How does a binder grip a surface where greasy side chains sit right beside charged ones? It has to cover the first kind without leaving the second cut off from water and short of a partner. That is the problem at this mostly helical site on a DUF721 domain-containing protein from Chlamydiia. Our binder is a nanobody, and all the structures and binding effects here are computed, not measured.

The target sequence is: MKRIPKSYDGNKPTSRQLKDLLPEIMTKINGKIDESPIEVLEAWAQIVGPKISKMARAVSFESGVLKVKVENSTLYSLLTLHEKERLLGEMRKQFPKVKIRNILFRIG

The starting nanobody is: QVQLVESGGGLVRTGGSLRLSCAASGSLSSDDIFKWYRQAPGLQREWIATIANNEIQMYASSVEGRFTGSRENEETVYLYLNNLEPEDTAVYYCEVFNEETGQTYWGQGTQVTVSS

Predicted starting complex, target first:
């Protein structure tokens, strides 16, 4: 009777596994990237989705402030007035070690 | 002065599809913002979608790719639920924010039950 090694865990492939990999990979590559502007900018596009990210592009992350350039006035109003607190919360959940103070929207 | 009625919920099997409707009685404009929430038994209400218009929509990660919203007119939005799973079982609520008055209105909800 042959026994299969238990080196893989396929019981519950979940979104948690993906979340666990992203921060650990970035830490291993850079050593210390707790406040990496690139990682935060890329997460914006994932959180808002590909269509919205084309119209509201993250341009910088400095001193805890994510700056987003928005091309559409309807989207600017939506993000500024109705979505900001939710989006800030989602960014903070994804980056608990990074101090994200605010998201600043500018119409461009 | 705005009343919302959700409809289209029901019992479906895993992998099934439903279309939810949210219809407003009262005057709205194209600037008003519709949102969808859901609440499973014993859990907190969860935001799942924002529908400003047919070009500008956002979705929670738990439903992205499976749920799609559309706005038919100023007073009616739809939410298409595809590839439903038992974890999607909840009461689904529609919310509208009236930009002119600053008032928020909620519907009474429609039940979605997904069986194995």

Numbering runs sequentially along each chain and follows no antibody scheme. At the start, the binder's I33, I56 and M58 cover hydrophobic parts of the target, while its framework W47 rests on R86. Its K35 and T50 engage the target's E83, and its F97 and E99 meet H82. Each step changes the baseline, the best design so far.

We begin with A to P at position 52, in CDR2, and F to L at position 97, in CDR3. Predicted affinity is far lower. The binder's A52 only grazes the target's L78, and F97 lies against H82, but the variant has no reliable placement. Proline may strain the loop, or the aromatic ring may be missed. We keep the starting design.

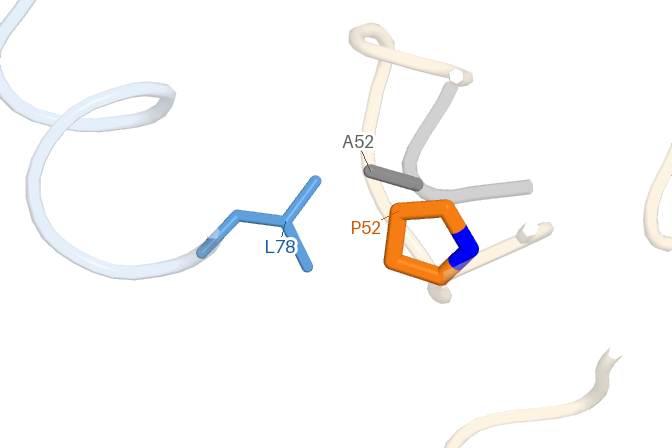
A to P at position 52 beside target L78, with the old side chain gray, the new one orange and target residues blue. Dashes in these pictures mark polar contacts in a single prediction; the text follows the consensus of the predictions, so the two can differ.

Next come E to D at position 55, in CDR2, and E to S at position 100, in CDR3. The pair is predicted to be tolerated, with no real gain, so the baseline stays. E55 makes a backbone hydrogen bond to the target's K51, whereas D55 only brushes K51 and M55. Position 100 has no lasting contact either way. That hydrogen bond seems dispensable.

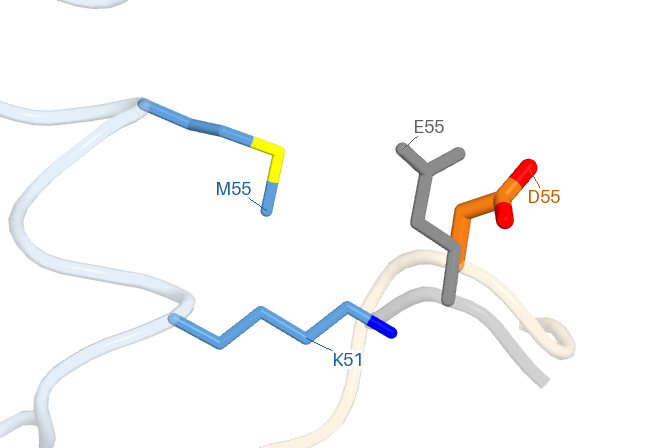
E to D at position 55, with target K51 and M55.

Now we change I to P at position 33, in CDR1, and M to L at position 58, in CDR2. Predicted affinity is higher. Proline keeps isoleucine's contact with the target's L78 and adds H82. L58 trades methionine's contacts with I52, L79 and E83 for V48, and the binder's A52 settles against L78. Compact side chains may allow a closer fit, though we cannot divide the credit. Both changes enter the baseline.

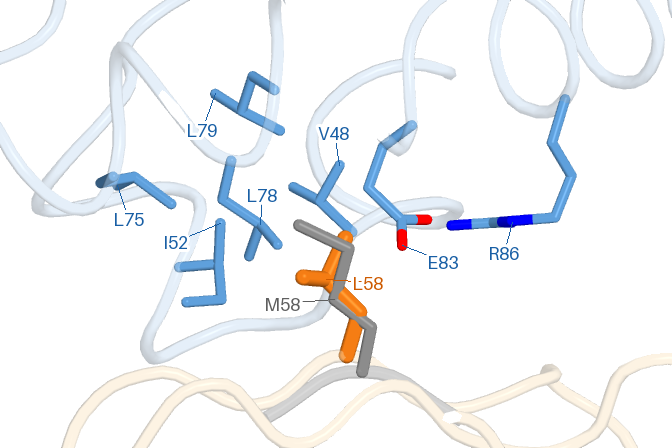
M to L at position 58, with target residues including V48, I52, L79 and E83.

D to S at position 32, in CDR1, together with E to D at position 55, leaves predicted affinity about level. Neither residue at 32 holds on to the target, and D55 again exchanges the backbone hydrogen bond to K51 for glancing contacts. Both positions look peripheral, and neither change is kept.

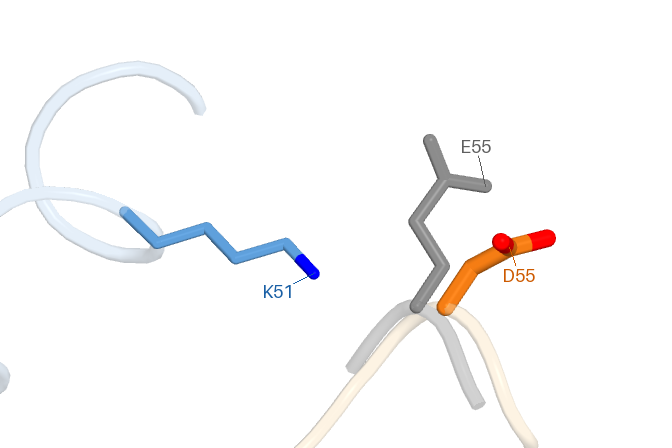
E to D at position 55, beside target K51.

The next step combines K to Y at position 35, in CDR1, with I to V at position 56, in CDR2. It is predicted to be severely damaging. In the baseline, K35 forms a salt bridge with the target's E83 and a hydrogen bond to the H82 backbone, while I56 covers M55, T74 and L75. Losing a charge and trimming a hydrophobic side chain could each explain why no convincing complex emerges. We discard both.

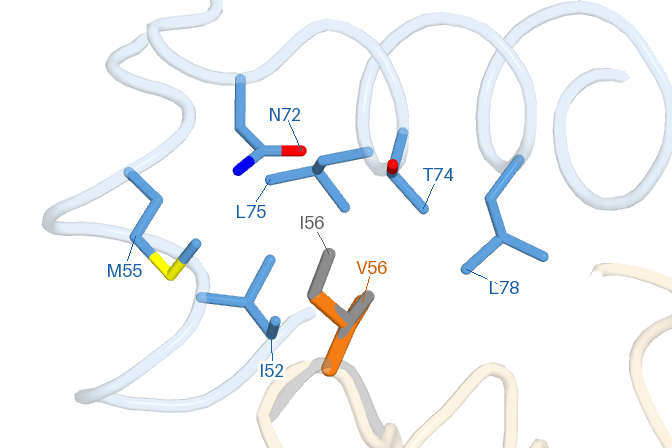
I to V at position 56, laid onto the baseline pose near target M55, T74 and L75.

With Q to V at position 57 and L to Q at position 58, both in CDR2, predicted affinity is much lower. Q57 only skims the target's I52, but L58 sits against V48, and the variant cannot be placed with confidence. A polar amide plausibly suits that greasy patch poorly, although the valine may contribute. The baseline holds.

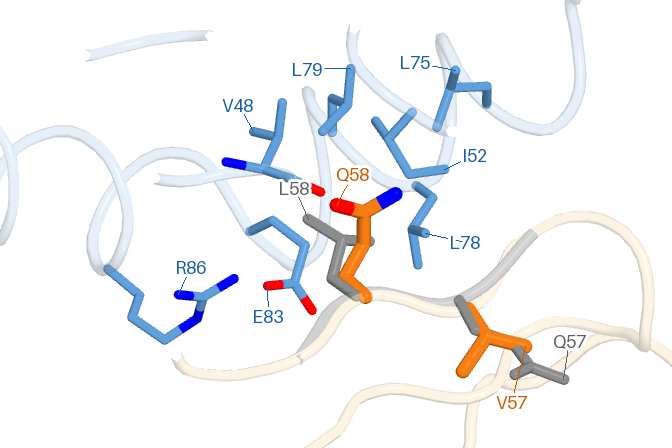
Q to V at position 57 and L to Q at position 58, on the baseline pose near target V48 and I52.

Staying in CDR2, we try T to F at position 50, A to P at position 52 and N to R at position 53. The set is predicted to be highly damaging and is dropped. T50 touches the target's L78 and hydrogen-bonds to E83, A52 also meets L78, and N53 grazes T74. The variant finds no dependable binding position. Phenylalanine adds bulk and removes the hydroxyl, but the proline is a suspect too, given our first step.

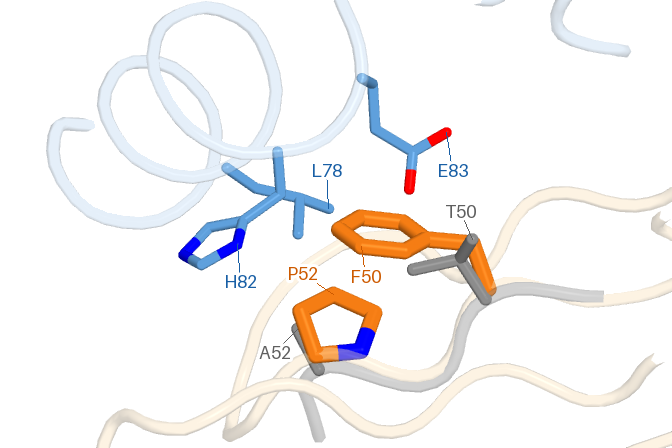
T to F at position 50 and A to P at position 52, on the baseline pose with target L78, H82 and E83.

Then come Q to I at position 57 and F to Y at position 97, which are predicted to be advantageous. Position 57 still only skims the target's I52. F97 has only a light touch on H82 in this baseline, whereas tyrosine lies firmly against it, and the binder's L58 moves from V48 to I52. Better contact between the rings is a likely reason, though it is not isolated. We carry both changes forward.

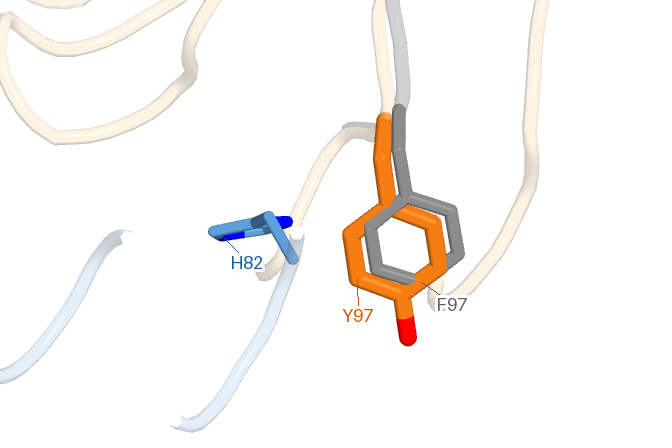
F to Y at position 97, beside target H82.

Consider D to N at position 31, in CDR1, with T to R at position 50. Predicted affinity is far lower, and we keep neither. D31 hardly reaches the target's H82, while T50 bonds to E83. Arginine might seem a natural partner for that glutamate, yet no credible arrangement results, perhaps because it is too long for the space.

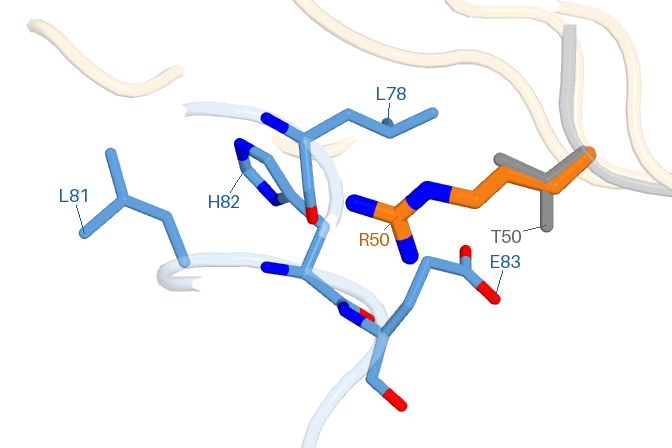
T to R at position 50, on the baseline pose with target L78, L81, H82 and E83.

Pairing K to E at position 35 with T to K at position 50 is predicted to be very damaging. Both original residues bond to the target's E83, and the variant has no well-defined pose. An acid at 35 probably repels E83, and a positive charge at 50 does not rescue the design. The baseline is unchanged.

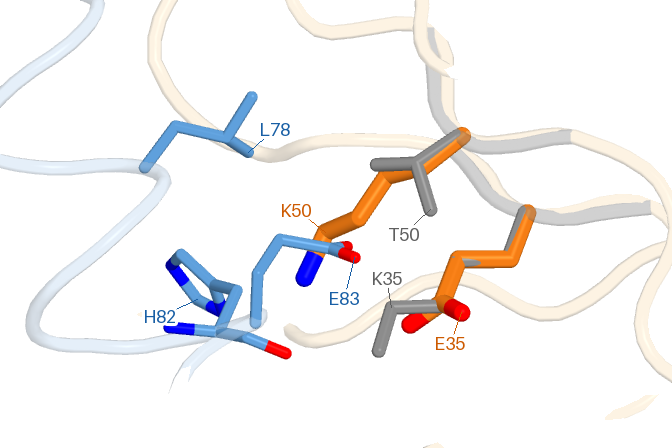
K to E at position 35 and T to K at position 50, on the baseline pose with target L78, H82 and E83.

Now take D to S at position 32, A to Q at position 52 and E to D at position 55. Together they give higher predicted affinity. Q52 keeps alanine's contact with the target's L78 and extends to T74. S32 stays out of the interface, and D55 gives up the backbone hydrogen bond and salt bridge that E55 makes with K51 in this baseline. Since the changes at 32 and 55 are neutral on an earlier baseline, glutamine's longer reach is the likeliest cause. All three are kept.

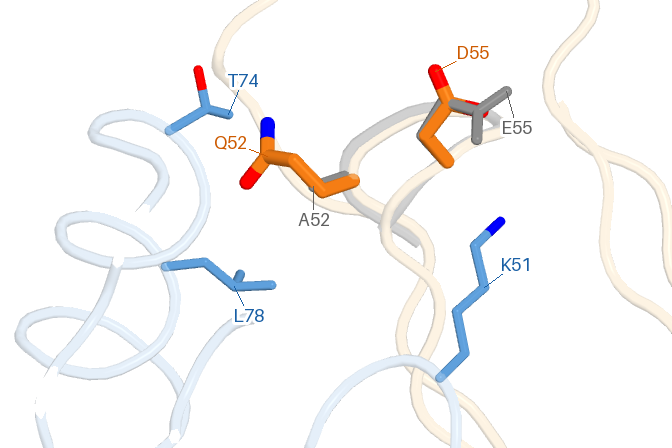
A to Q at position 52 and E to D at position 55, with target K51, T74 and L78.

For D to E at position 55 with Y to S at position 97, predicted affinity is much lower. The binder adopts a different pose, in which E55 has no stable partner and S97 brushes the target's N102 and L104 instead of lying on H82. Earlier baselines accommodate glutamate at 55, so suspicion falls on the lost ring. We return to the baseline.

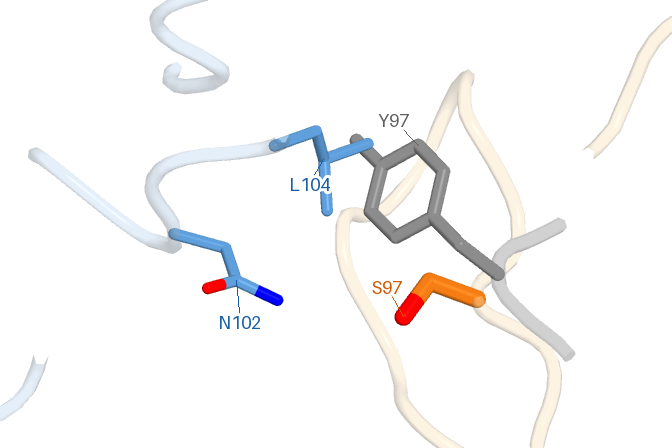
Y to S at position 97, with the old binder laid onto the new pose near target N102 and L104.

The following step brings T to V at position 50 and L to Y at position 58, and is predicted to be strongly damaging. No trustworthy complex forms. Valine is about the size of threonine but cannot hydrogen-bond to the target's E83, and tyrosine may crowd the spot where leucine meets I52. Either could be responsible, and neither is retained.

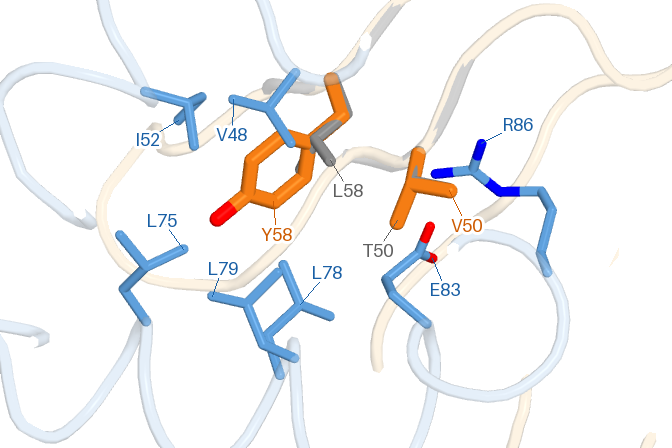
T to V at position 50 and L to Y at position 58, on the baseline pose near target I52, L78 and E83.

We turn to Q to A at position 52, L to F at position 58 and E to D at position 99, in CDR3. Predicted affinity is far lower, so the baseline stands. Phenylalanine spreads beyond the target's I52 to V48, L75, L78 and L79, and D99 preserves the hydrogen bond to H82. Meanwhile, A52 no longer reaches T74, and the binder's I56 loses M55. These losses do not clearly explain so large a drop, but wider contact is evidently no guarantee of a better design.

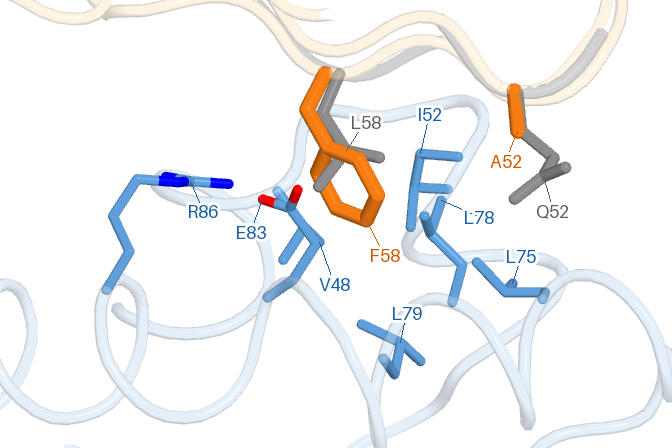
Q to A at position 52 and L to F at position 58, near target V48, I52, L75, L78 and L79.

T to H at position 50 and L to I at position 58 are together predicted to be severely damaging, and we set them aside. The variant's placement is too uncertain to read contacts from. Histidine may be too large for threonine's niche by the target's L78 and E83, and isoleucine's different branching may fit less well against I52.

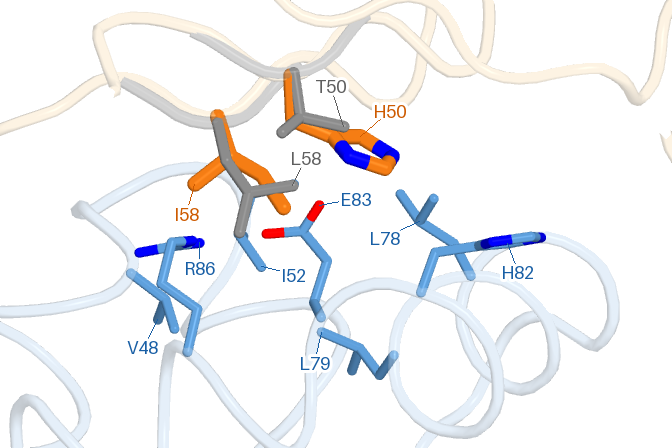
T to H at position 50 and L to I at position 58, on the baseline pose near target I52, L78 and E83.

When we change K to Y at position 35 and E to H at position 99, predicted affinity is much lower. Y35 only grazes the target's L78, H82 and E83, and H99 only grazes L81 and H82. The salt bridge and hydrogen bonds of the old residues are gone, which probably drives the decline. The binder's N54 gains a backbone hydrogen bond to K51, while I56 loses M55. Neither change goes forward.

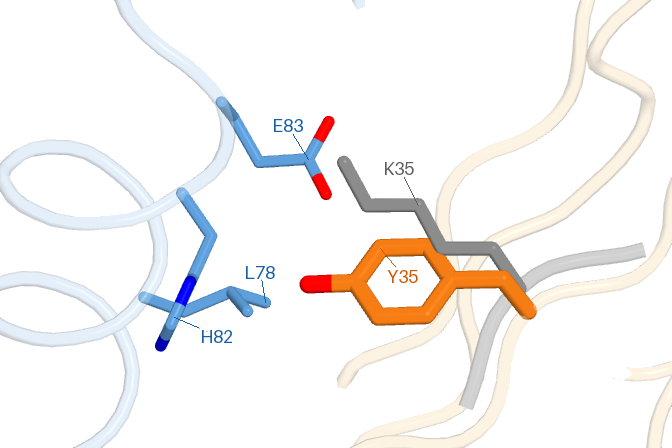
K to Y at position 35, with target L78, H82 and E83.

Next we combine N to D at position 53 with Y to S at position 97, a pair predicted to be highly damaging. Position 53 loses its faint touch on the target's T74, and position 97 leaves H82. The binder shifts, and L58 comes away from I52. This again suggests that the ring at 97 helps orient the nanobody. The baseline stays.

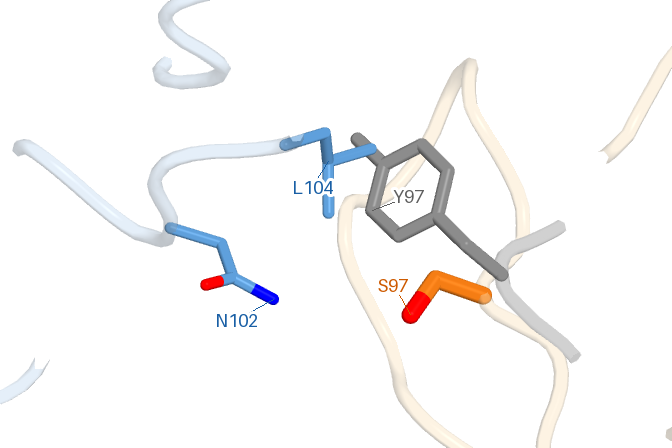
Y to S at position 97, with the old binder superimposed on the new pose beside target N102 and L104.

With P to L at position 33 and T to I at position 50, predicted affinity is far lower, and both are rejected. P33 fits against the target's L78 and H82, and T50 against L78 and E83, but their replacements yield no reliable pose. The larger side chains may crowd L78, and isoleucine offers E83 no hydroxyl.

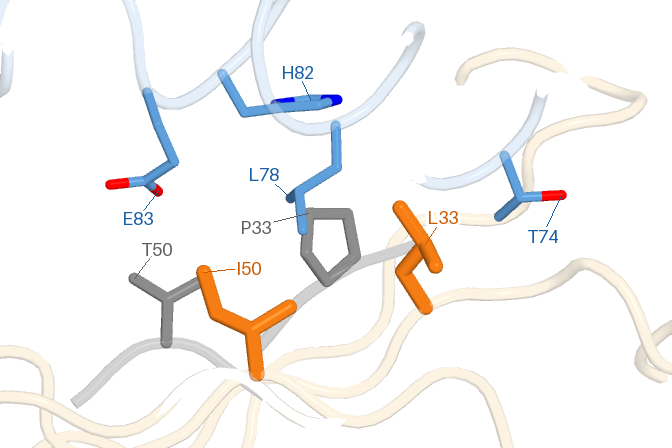
P to L at position 33 and T to I at position 50, with target T74, L78, H82 and E83.

The best design overall comes from the eleventh step and differs from the start by S32, P33, Q52, D55, I57, L58 and Y97. Its predicted affinity is far higher than the starting nanobody's, and its interface is modelled with confidence.

Its sequence is: QVQLVESGGGLVRTGGSLRLSCAASGSLSSDSPFKWYRQAPGLQREWIATIQNNDIILYASSVEGRFTGSRENEETVYLYLNNLEPEDTAVYYCEVYNEETGQTYWGQGTQVTVSS

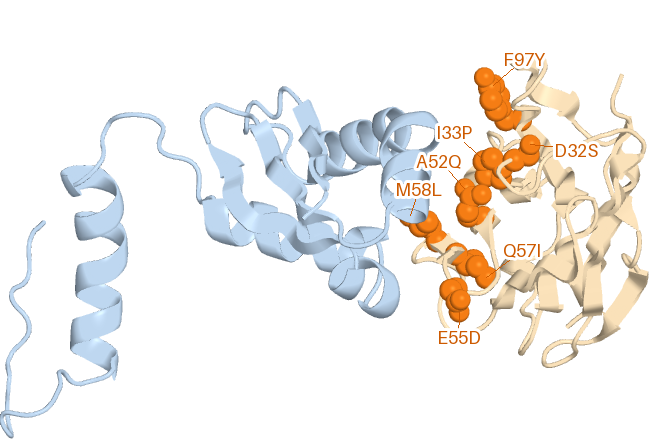
The whole final complex, with the target pale blue, the binder pale orange and side chains that differ from the start as orange spheres.

So what does this target want? The predictions favor precise polar partners for its H82 and E83: lysine at binder position 35, a small hydroxyl-bearing threonine at 50 and glutamate at 99, with tyrosine at 97 lying against the histidine. Around these, they favor proline at 33 on L78 and H82, glutamine at 52 reaching T74 and L78, and medium-sized aliphatic residues at 56 and 58 over the hydrophobic patch. The binder's W47 rests on R86 but is never varied, while positions 32, 55 and 100 appear to allow some latitude.

The predictions argue against replacing T50, removing the positive charge at 35 or the ring at 97, putting proline at 52, and making 58 polar or aromatic. Because every change comes with others, each of these warnings is an inference. The favored pattern is a small, closely matched polar center surrounded by snug hydrophobic packing.